# Tuning a nanobody against a RelE/ParE family toxin

The target is a RelE/ParE family toxin from a type II toxin-antitoxin system of Hyphomicrobium sp. The modelled binding site spans two helices and a neighbouring strand.

Target sequence: MRIEFAAAAERELDEVVSYFEARRPGLGLAFAAEVASAVARIEQYPNARQSLSGGTRRCLLRKFEYGLVYQVRGDVATVYAVMHLRRRPTYWRSRLDTK

Starting nanobody: EVQLVESGGGLVQAGGSLRLSCVASGIISEEVLLAWYRQPPGNERDWVATIFFRFKFYADSVKGRFTVSRDNAKNTLYLQMNSLEPEDTATYYCWDQVNKIWGQGTLVTVSS

The predicted pose of the binder on its target:
């Protein structure tokens, strides 16, 4: 299983890591570590998470109110969003139409 | 199973530079969080640097002197150490957070 991040998801990752690091030194690193752990769970168990609409799934972070929204196609899981759980759950949906 | 092998350690005078390498037996890529730790003689392992995507994080004691990088084509993590001080003397380990695997370590000795 390969893991990819769509450009929009990489931008969100950059924004969130920067946000947390600015609030407190080391908090951005803690967030990055939680994202890496979530990616590892997606790679190991790509279909274990609750399905969302459109064939997408969401892997929650354990220590932050965020989730990775992803879709599995063949050997590739593509992360489309690094999503704050208080955002509208479908704001990323147009990203499925672009790579 | 992923294995990590560090190299590049040695004896260097204060003010000098060394580059450490950590070669992974498996594929490494942007989403794999990789780190360097060090264990000074008689002490616990201390975090040194982490790389994840384009982010690089450093312990305060090494900021401005050390640079972490990776070459995904070579499955290799690097630590460039400049302006070395005797307090940097330690065994340096690489760490793969995904697989929870340590390398064997490479000894760096900085003489005054």
């Amino acid at each position: 299983m390969r893991i990819e991040f769509a450009a929009a998801a990489e931008r969100e990752l950059d924004e969130v890591v920067s946000y947390f690091e600015a609030r407190r030194p080391g908090l951005g690193l803690a967030f990055a570590a939680e994202v890496a752990s979530a990616v590892a769970r997606i790679e190991q168990y790509p279909n274990a998470r609750q399905s969302l609409s459109g064939g997408t799934r969401r892997c929650l972070l354990r220590k932050f109110e965020y989730g990775l929204v992803y879709q599995v196609r063949g050997d590739v899981a593509t992360v489309y969003a690094v999503m704050h759980l208080r955002r509208r759950p479908t704001y990323w949906r147009s990203r499925l139409d672009t790579k | 199973e992923v294995q990590l092998v560090e190299s590049g350690g040695g004896l260097v005078q204060a003010g000098g530079s060394l580059r450490l390498s950590c070669v992974a037996s498996g594929i490494i890529s942007e989403e794999v969080l990789l780190a360097w730790y060090r264990q000074p003689p008689g002490n616990e392992r201390d975090w040194v640097a982490t790389i994840f995507f384009r982010f690089k994080f450093y312990a305060d004691s090494v900021k401005g002197r050390f640079t972490v990088s990776r070459d995904n084509a070579k499955n290799t993590l690097y630590l460039q150490m400049n302006s070395l001080e005797p307090e940097d003397t330690a065994t340096y380990y690489c760490w793969d957070q995904v697989n929870k695997i340590w390398g064997q370590g490479t000894l760096v000795t900085v003489s005054s």

Numbering runs sequentially along each chain, without an antibody scheme. The site combines nonpolar target residues, including I3, F5, L13, V17, A36 and V39, with acidic E10, D14 and E43. All structures and binding effects here are computed, and would need experiments to confirm them.

## Trial 1: F55L

Binder F55, in CDR2, rests against target L13, D14 and V17. What affinity change is expected from F55L?

Result: A predicted increase. L55 keeps target L13 and D14 and trades V17 for E10, while nearby contacts rearrange. A smaller side chain may fit better here. F55L enters the working design.

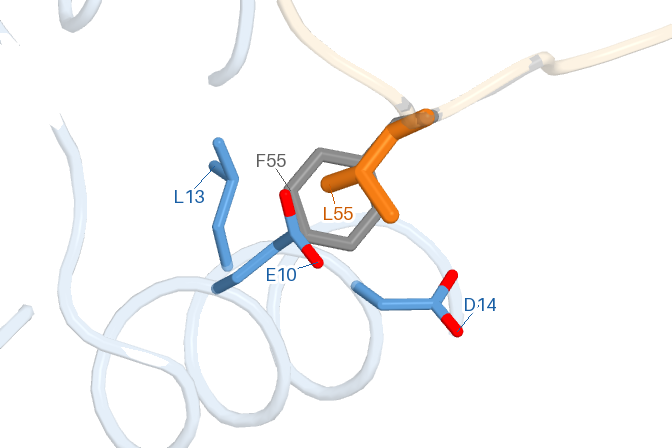
F55L beside target E10, L13 and D14 (blue), with the old side chain (gray) overlaid on the pose of the new (orange). Only one of the repeated predictions is pictured each time, with dashes for its possible hydrogen bonds; some don't hold up in repeat predictions, and the text doesn't count them.

## Trial 2: Q97D

Binder Q97, in CDR3, touches target A33. What is the verdict on Q97D?

Result: Neutral, by prediction. The shorter aspartate only grazes A33, suggesting that this contact contributes little. The working design stays unchanged.

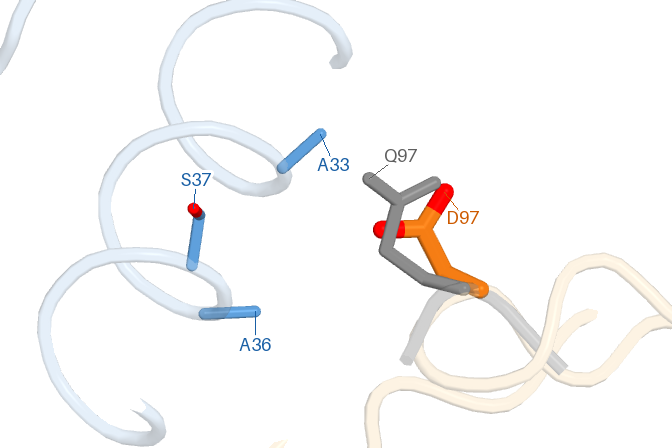
Q97D near target A33, A36 and S37.

## Trial 3: L33F/F57R

Binder L33, in CDR1, meets target A32 and A36; F57, in CDR2, meets target V17. Is L33F/F57R harmful or helpful?

Result: Neither, in the model. F33 adds target A33. R57 forms a salt bridge with target D14 and hydrogen bonds to its backbone and S18. The cost of stripping water from polar groups may offset these gains. Neither mutation is kept.

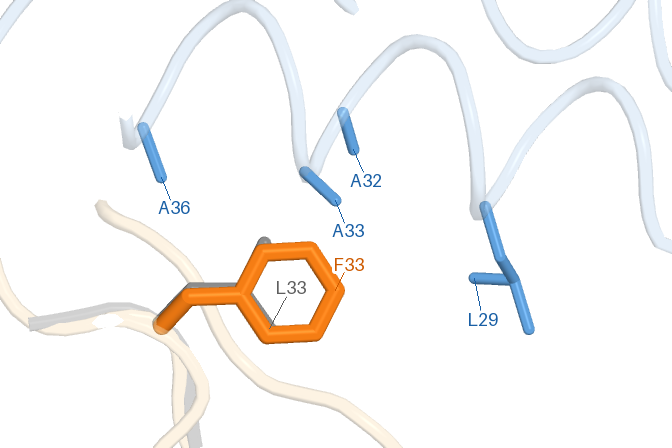
L33F near target L29, A32, A33 and A36.

## Trial 4: T50Y/L55F

In binder CDR2, T50 brushes target L29, and L55 contacts target E10, L13 and D14. Does T50Y/L55F undermine the working design?

Result: Yes, predicted binding weakens. Y50 hydrogen-bonds to the backbone of target G28 and L29, and F55 keeps leucine's partners, but binder R54 loses packing against target E10. Undoing F55L plausibly contributes.

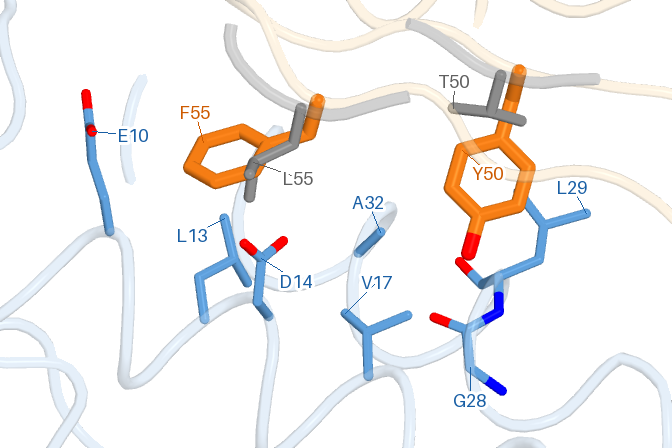
T50Y/L55F among target E10, L13, D14, G28 and L29.

## Trial 5: L33M/F53K

Binder L33 lies against target A32 and A36, while F53, in CDR2, covers target I3 and F5. What happens to affinity with L33M/F53K?

Result: Predicted affinity falls sharply. No reliable pose emerges, so contacts cannot explain the loss. Placing a charged lysine against nonpolar residues is one possible cause.

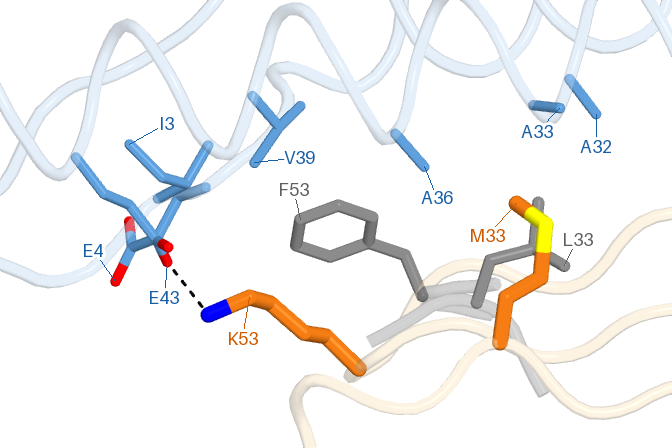
L33M/F53K with target I3, A32, A36 and V39.

## Trial 6: L33Y/F52L

Binder F52, in CDR2, nestles among target L13, V35 and A36, and binder L33 meets target A32 and A36. Does L33Y/F52L tighten or loosen the modelled complex?

Result: It loosens it greatly. Y33 contacts target A36 and V39; L52 contacts target L13 and A32 but leaves V35 and A36. Leucine may underfill the space between the helices, though either mutation could contribute.

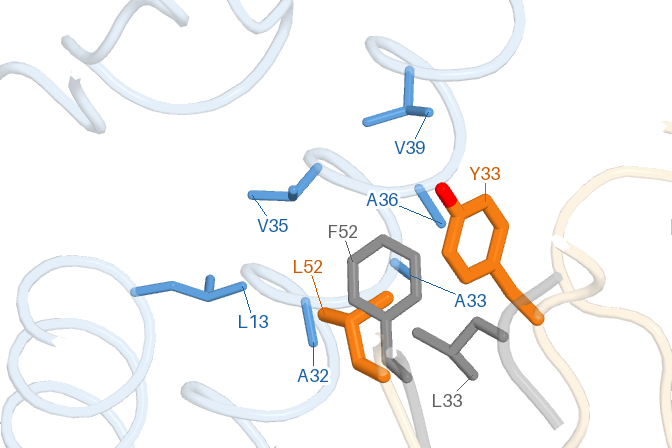
L33Y/F52L against target L13, A32, V35, A36 and V39.

## Trial 7: F52I/Q97Y

Binder F52 contacts target L13, V35 and A36; binder Q97 contacts target A33. What is the verdict on F52I/Q97Y?

Result: Strongly detrimental, by prediction. Y97 retains A33, while I52 loses V35. The missing ring at position 52 is the likelier cause, but this pair cannot establish that.

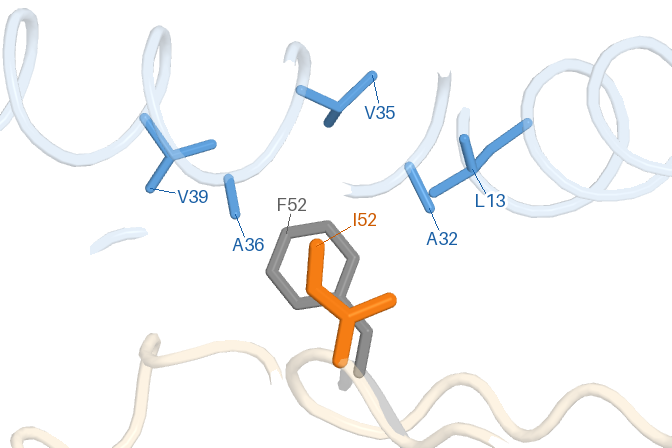
F52I among target L13, V35 and A36.

## Trial 8: R54L/L55Q

In binder CDR2, R54 forms a salt bridge with target E10, and L55 touches target E10, L13 and D14. Does R54L/L55Q help or harm?

Result: It harms predicted binding. L54 only skims D14, while Q55 hydrogen-bonds to it and touches target V17. The lost salt bridge may outweigh that new bond.

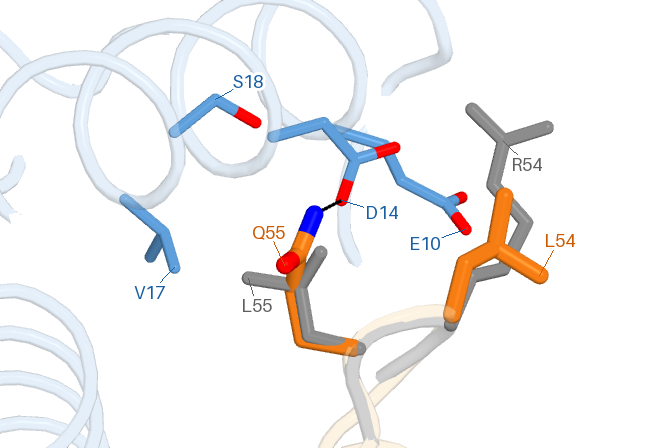
R54L/L55Q near target E10, D14 and V17, with the old binder overlaid on the new pose.

## Trial 9: F53M/Q97M

Binder F53 lies over target I3 and F5, and binder Q97 meets target A33. Does F53M/Q97M undercut the working design?

Result: Yes, computed binding declines. M53 keeps F5 but loses I3, and M97 moves to target L29. A flexible methionine probably covers the strand less well than a flat ring.

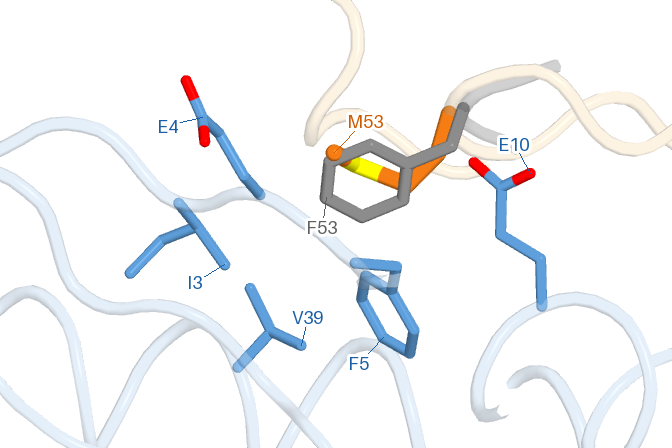
F53M beside target I3, F5 and V39.

## Trial 10: F52I

Binder F52 spans target L13, V35 and A36. What happens to affinity with F52I alone?

Result: Predicted affinity drops steeply. I52 retains only A36, and this single mutation suffices for a large loss. Isoleucine is nonpolar too, but apparently lacks the reach and shape to replace the ring.

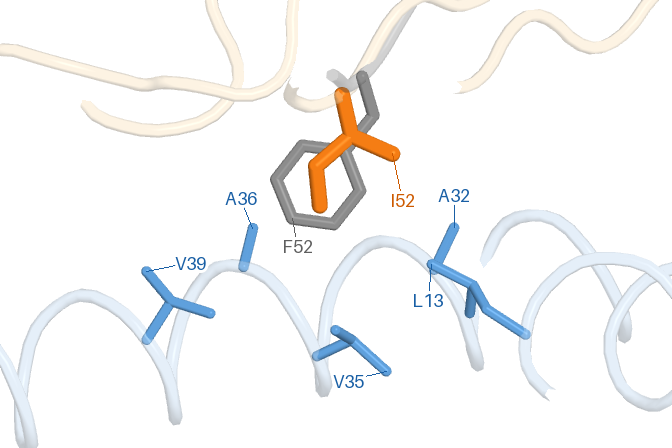
F52I with target L13, A32, V35, A36 and V39.

## Trial 11: E31V/L55N

Binder E31, in CDR1, touches target I3 and V39 and hydrogen-bonds to the I3 backbone, but sits near the like-charged target E43. Binder L55 contacts target E10, L13 and D14. Does E31V/L55N tighten or loosen the modelled complex?

Result: It tightens it. V31 packs against I3, V39 and E43. N55 keeps L13 and hydrogen-bonds to D14 and the E10 backbone. Relieved repulsion and new polar bonds may both help. Both mutations join the working design.

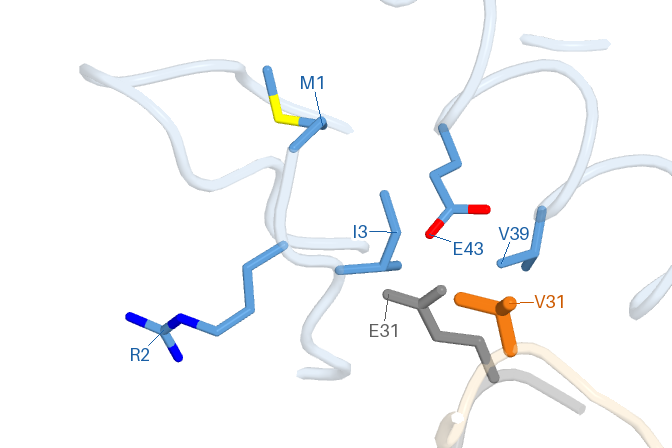
E31V beside target I3, V39 and E43.

## Trial 12: L33P/N55F

Binder L33 touches target A32 and A36; binder N55 bonds to target E10 and D14. What affinity change is expected from L33P/N55F?

Result: A large predicted decrease. The pose shifts, P33 keeps only A36, and F55 lies against target L13, V17 and A32 without asparagine's hydrogen bonds. Losing those bonds may matter, and proline may strain the backbone.

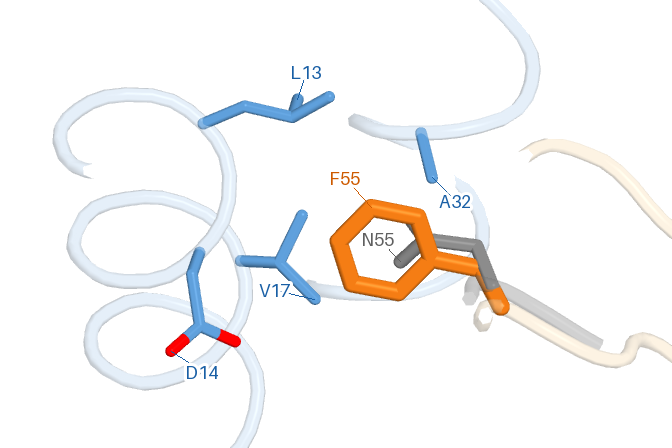
N55F near target L13, D14, V17 and A32, with the old binder overlaid on the new pose.

## Trial 13: F52I/F57Y

Binder F52 now contacts target F5, L13, V35, A36 and V39; binder F57 contacts target D14 and V17. What is the verdict on F52I/F57Y?

Result: Severely detrimental, by prediction. The pose is too uncertain to assign contacts. F52I is damaging alone, so this says little about tyrosine at 57.

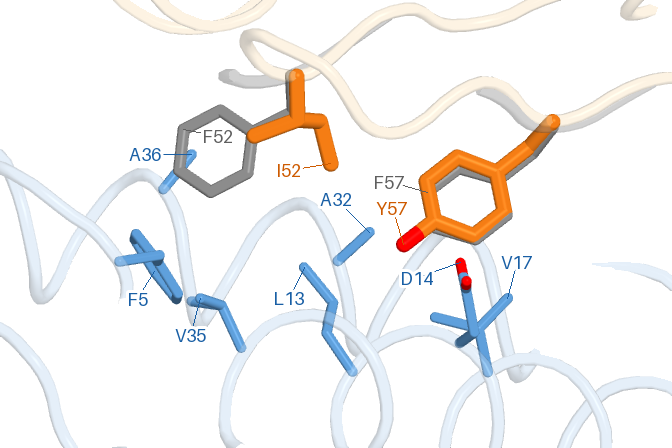
F52I/F57Y laid onto the earlier pose, near target L13, D14, V17 and A36.

## Trial 14: L33Q/F53L

Binder L33 meets target A32 and A36, and binder F53 covers target I3, F5 and V39. Is L33Q/F53L helpful or harmful?

Result: Very harmful, in the model. Q33 touches target A33 and A36; L53 touches target F5 and L13, abandoning I3 and V39. A polar group against alanines and reduced strand coverage could both cost binding.

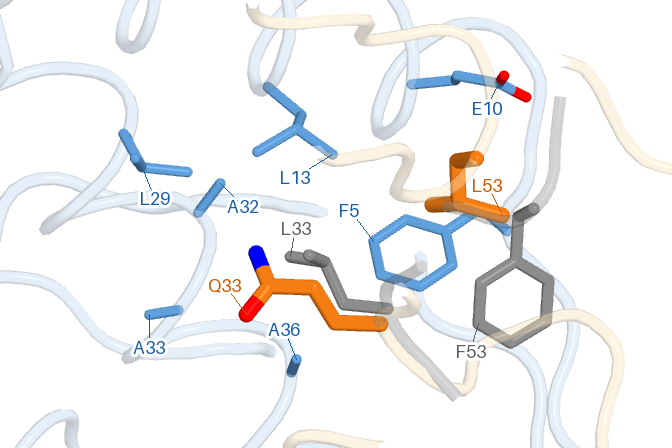
L33Q/F53L among target F5, L13, A33 and A36.

## Trial 15: F57I/Q97V

Binder F57 rests on target D14 and V17, and binder Q97 on target A33. Does F57I/Q97V undermine the working design?

Result: Yes, predicted binding is much weaker. I57 contacts target L29 instead, and V97 finds no lasting partner. Since Q97D is tolerated, the loss at 57 may matter more.

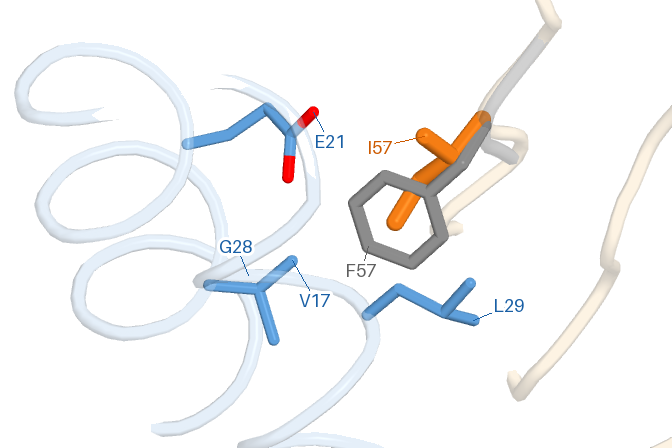
F57I near target V17 and L29, with the old binder overlaid on the new pose.

## Trial 16: V31M/R54H

Binder V31 touches target I3, V39 and E43, and binder R54 touches target E10. How does affinity respond to V31M/R54H?

Result: Computed affinity falls substantially. M31 leaves valine's partners for target F5, and H54 trades E10 for a hydrogen bond to target D14. Shorter and mostly uncharged, histidine may be a poor substitute for arginine beside these acids.

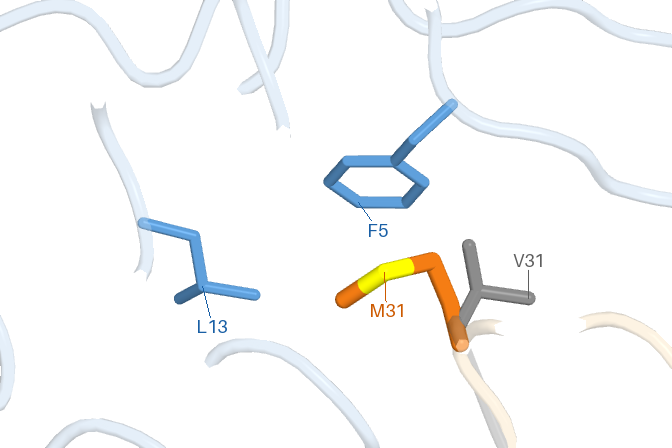
V31M near target F5 and L13, with the old binder overlaid on the new pose.

## Trial 17: V31M/F57W

Binder V31 contacts target I3, V39 and E43; binder F57 contacts target D14 and V17. Does V31M/F57W tighten or loosen the modelled complex?

Result: It tightens it. M31 keeps valine's partners. W57 spreads over target L13, V17 and A32 and hydrogen-bonds to D14, which binder N55 releases. Tryptophan's broad ring and NH donor plausibly explain the gain, though neither mutation is tested alone. Both are kept.

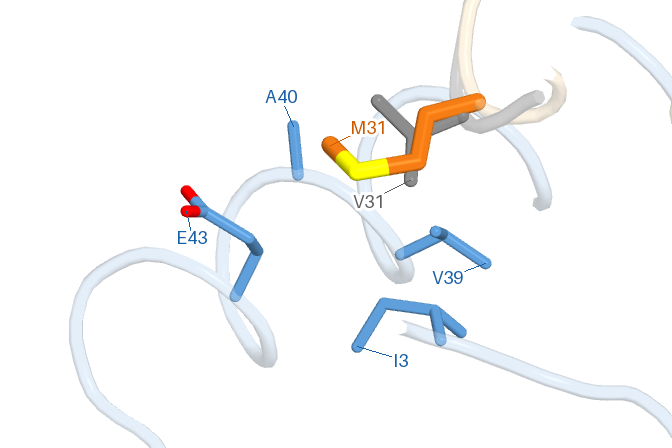
V31M beside target I3, V39, A40 and E43.

## What this target wants

The best design carries E31M/F55N/F57W relative to the start. It is predicted to bind far better, with a confidently modelled interface.

Final sequence: EVQLVESGGGLVQAGGSLRLSCVASGIISEMVLLAWYRQPPGNERDWVATIFFRNKWYADSVKGRFTVSRDNAKNTLYLQMNSLEPEDTATYYCWDQVNKIWGQGTLVTVSS

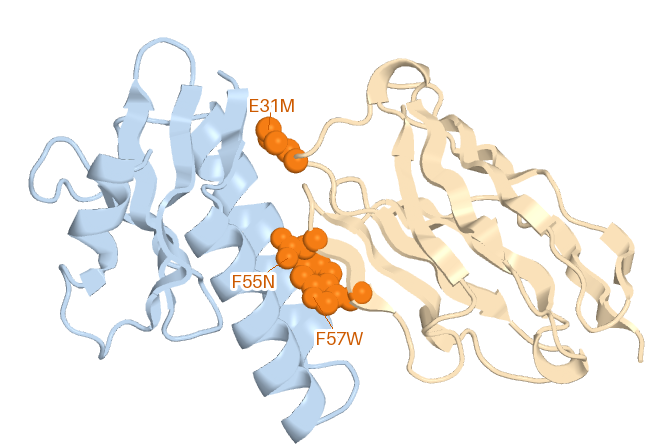
The final complex, with the target pale blue, the binder pale orange and the E31M/F55N/F57W side chains as orange spheres.

The predictions favor an aromatic core in binder CDR2: F52 between the helices, F53 over the strand, and tryptophan at 57 beside target V17. The evidence is firmest for F52, since the others change only in paired mutations.

Around that core, they favor uncharged, nonpolar side chains at binder 31 and 33, arginine at 54 beside target E10, and asparagine or leucine over phenylalanine at 55. They argue against replacing the core rings with aliphatic side chains, giving up R54, or placing an acid near target E43. Extra hydrogen bonds alone do not guarantee better predicted binding.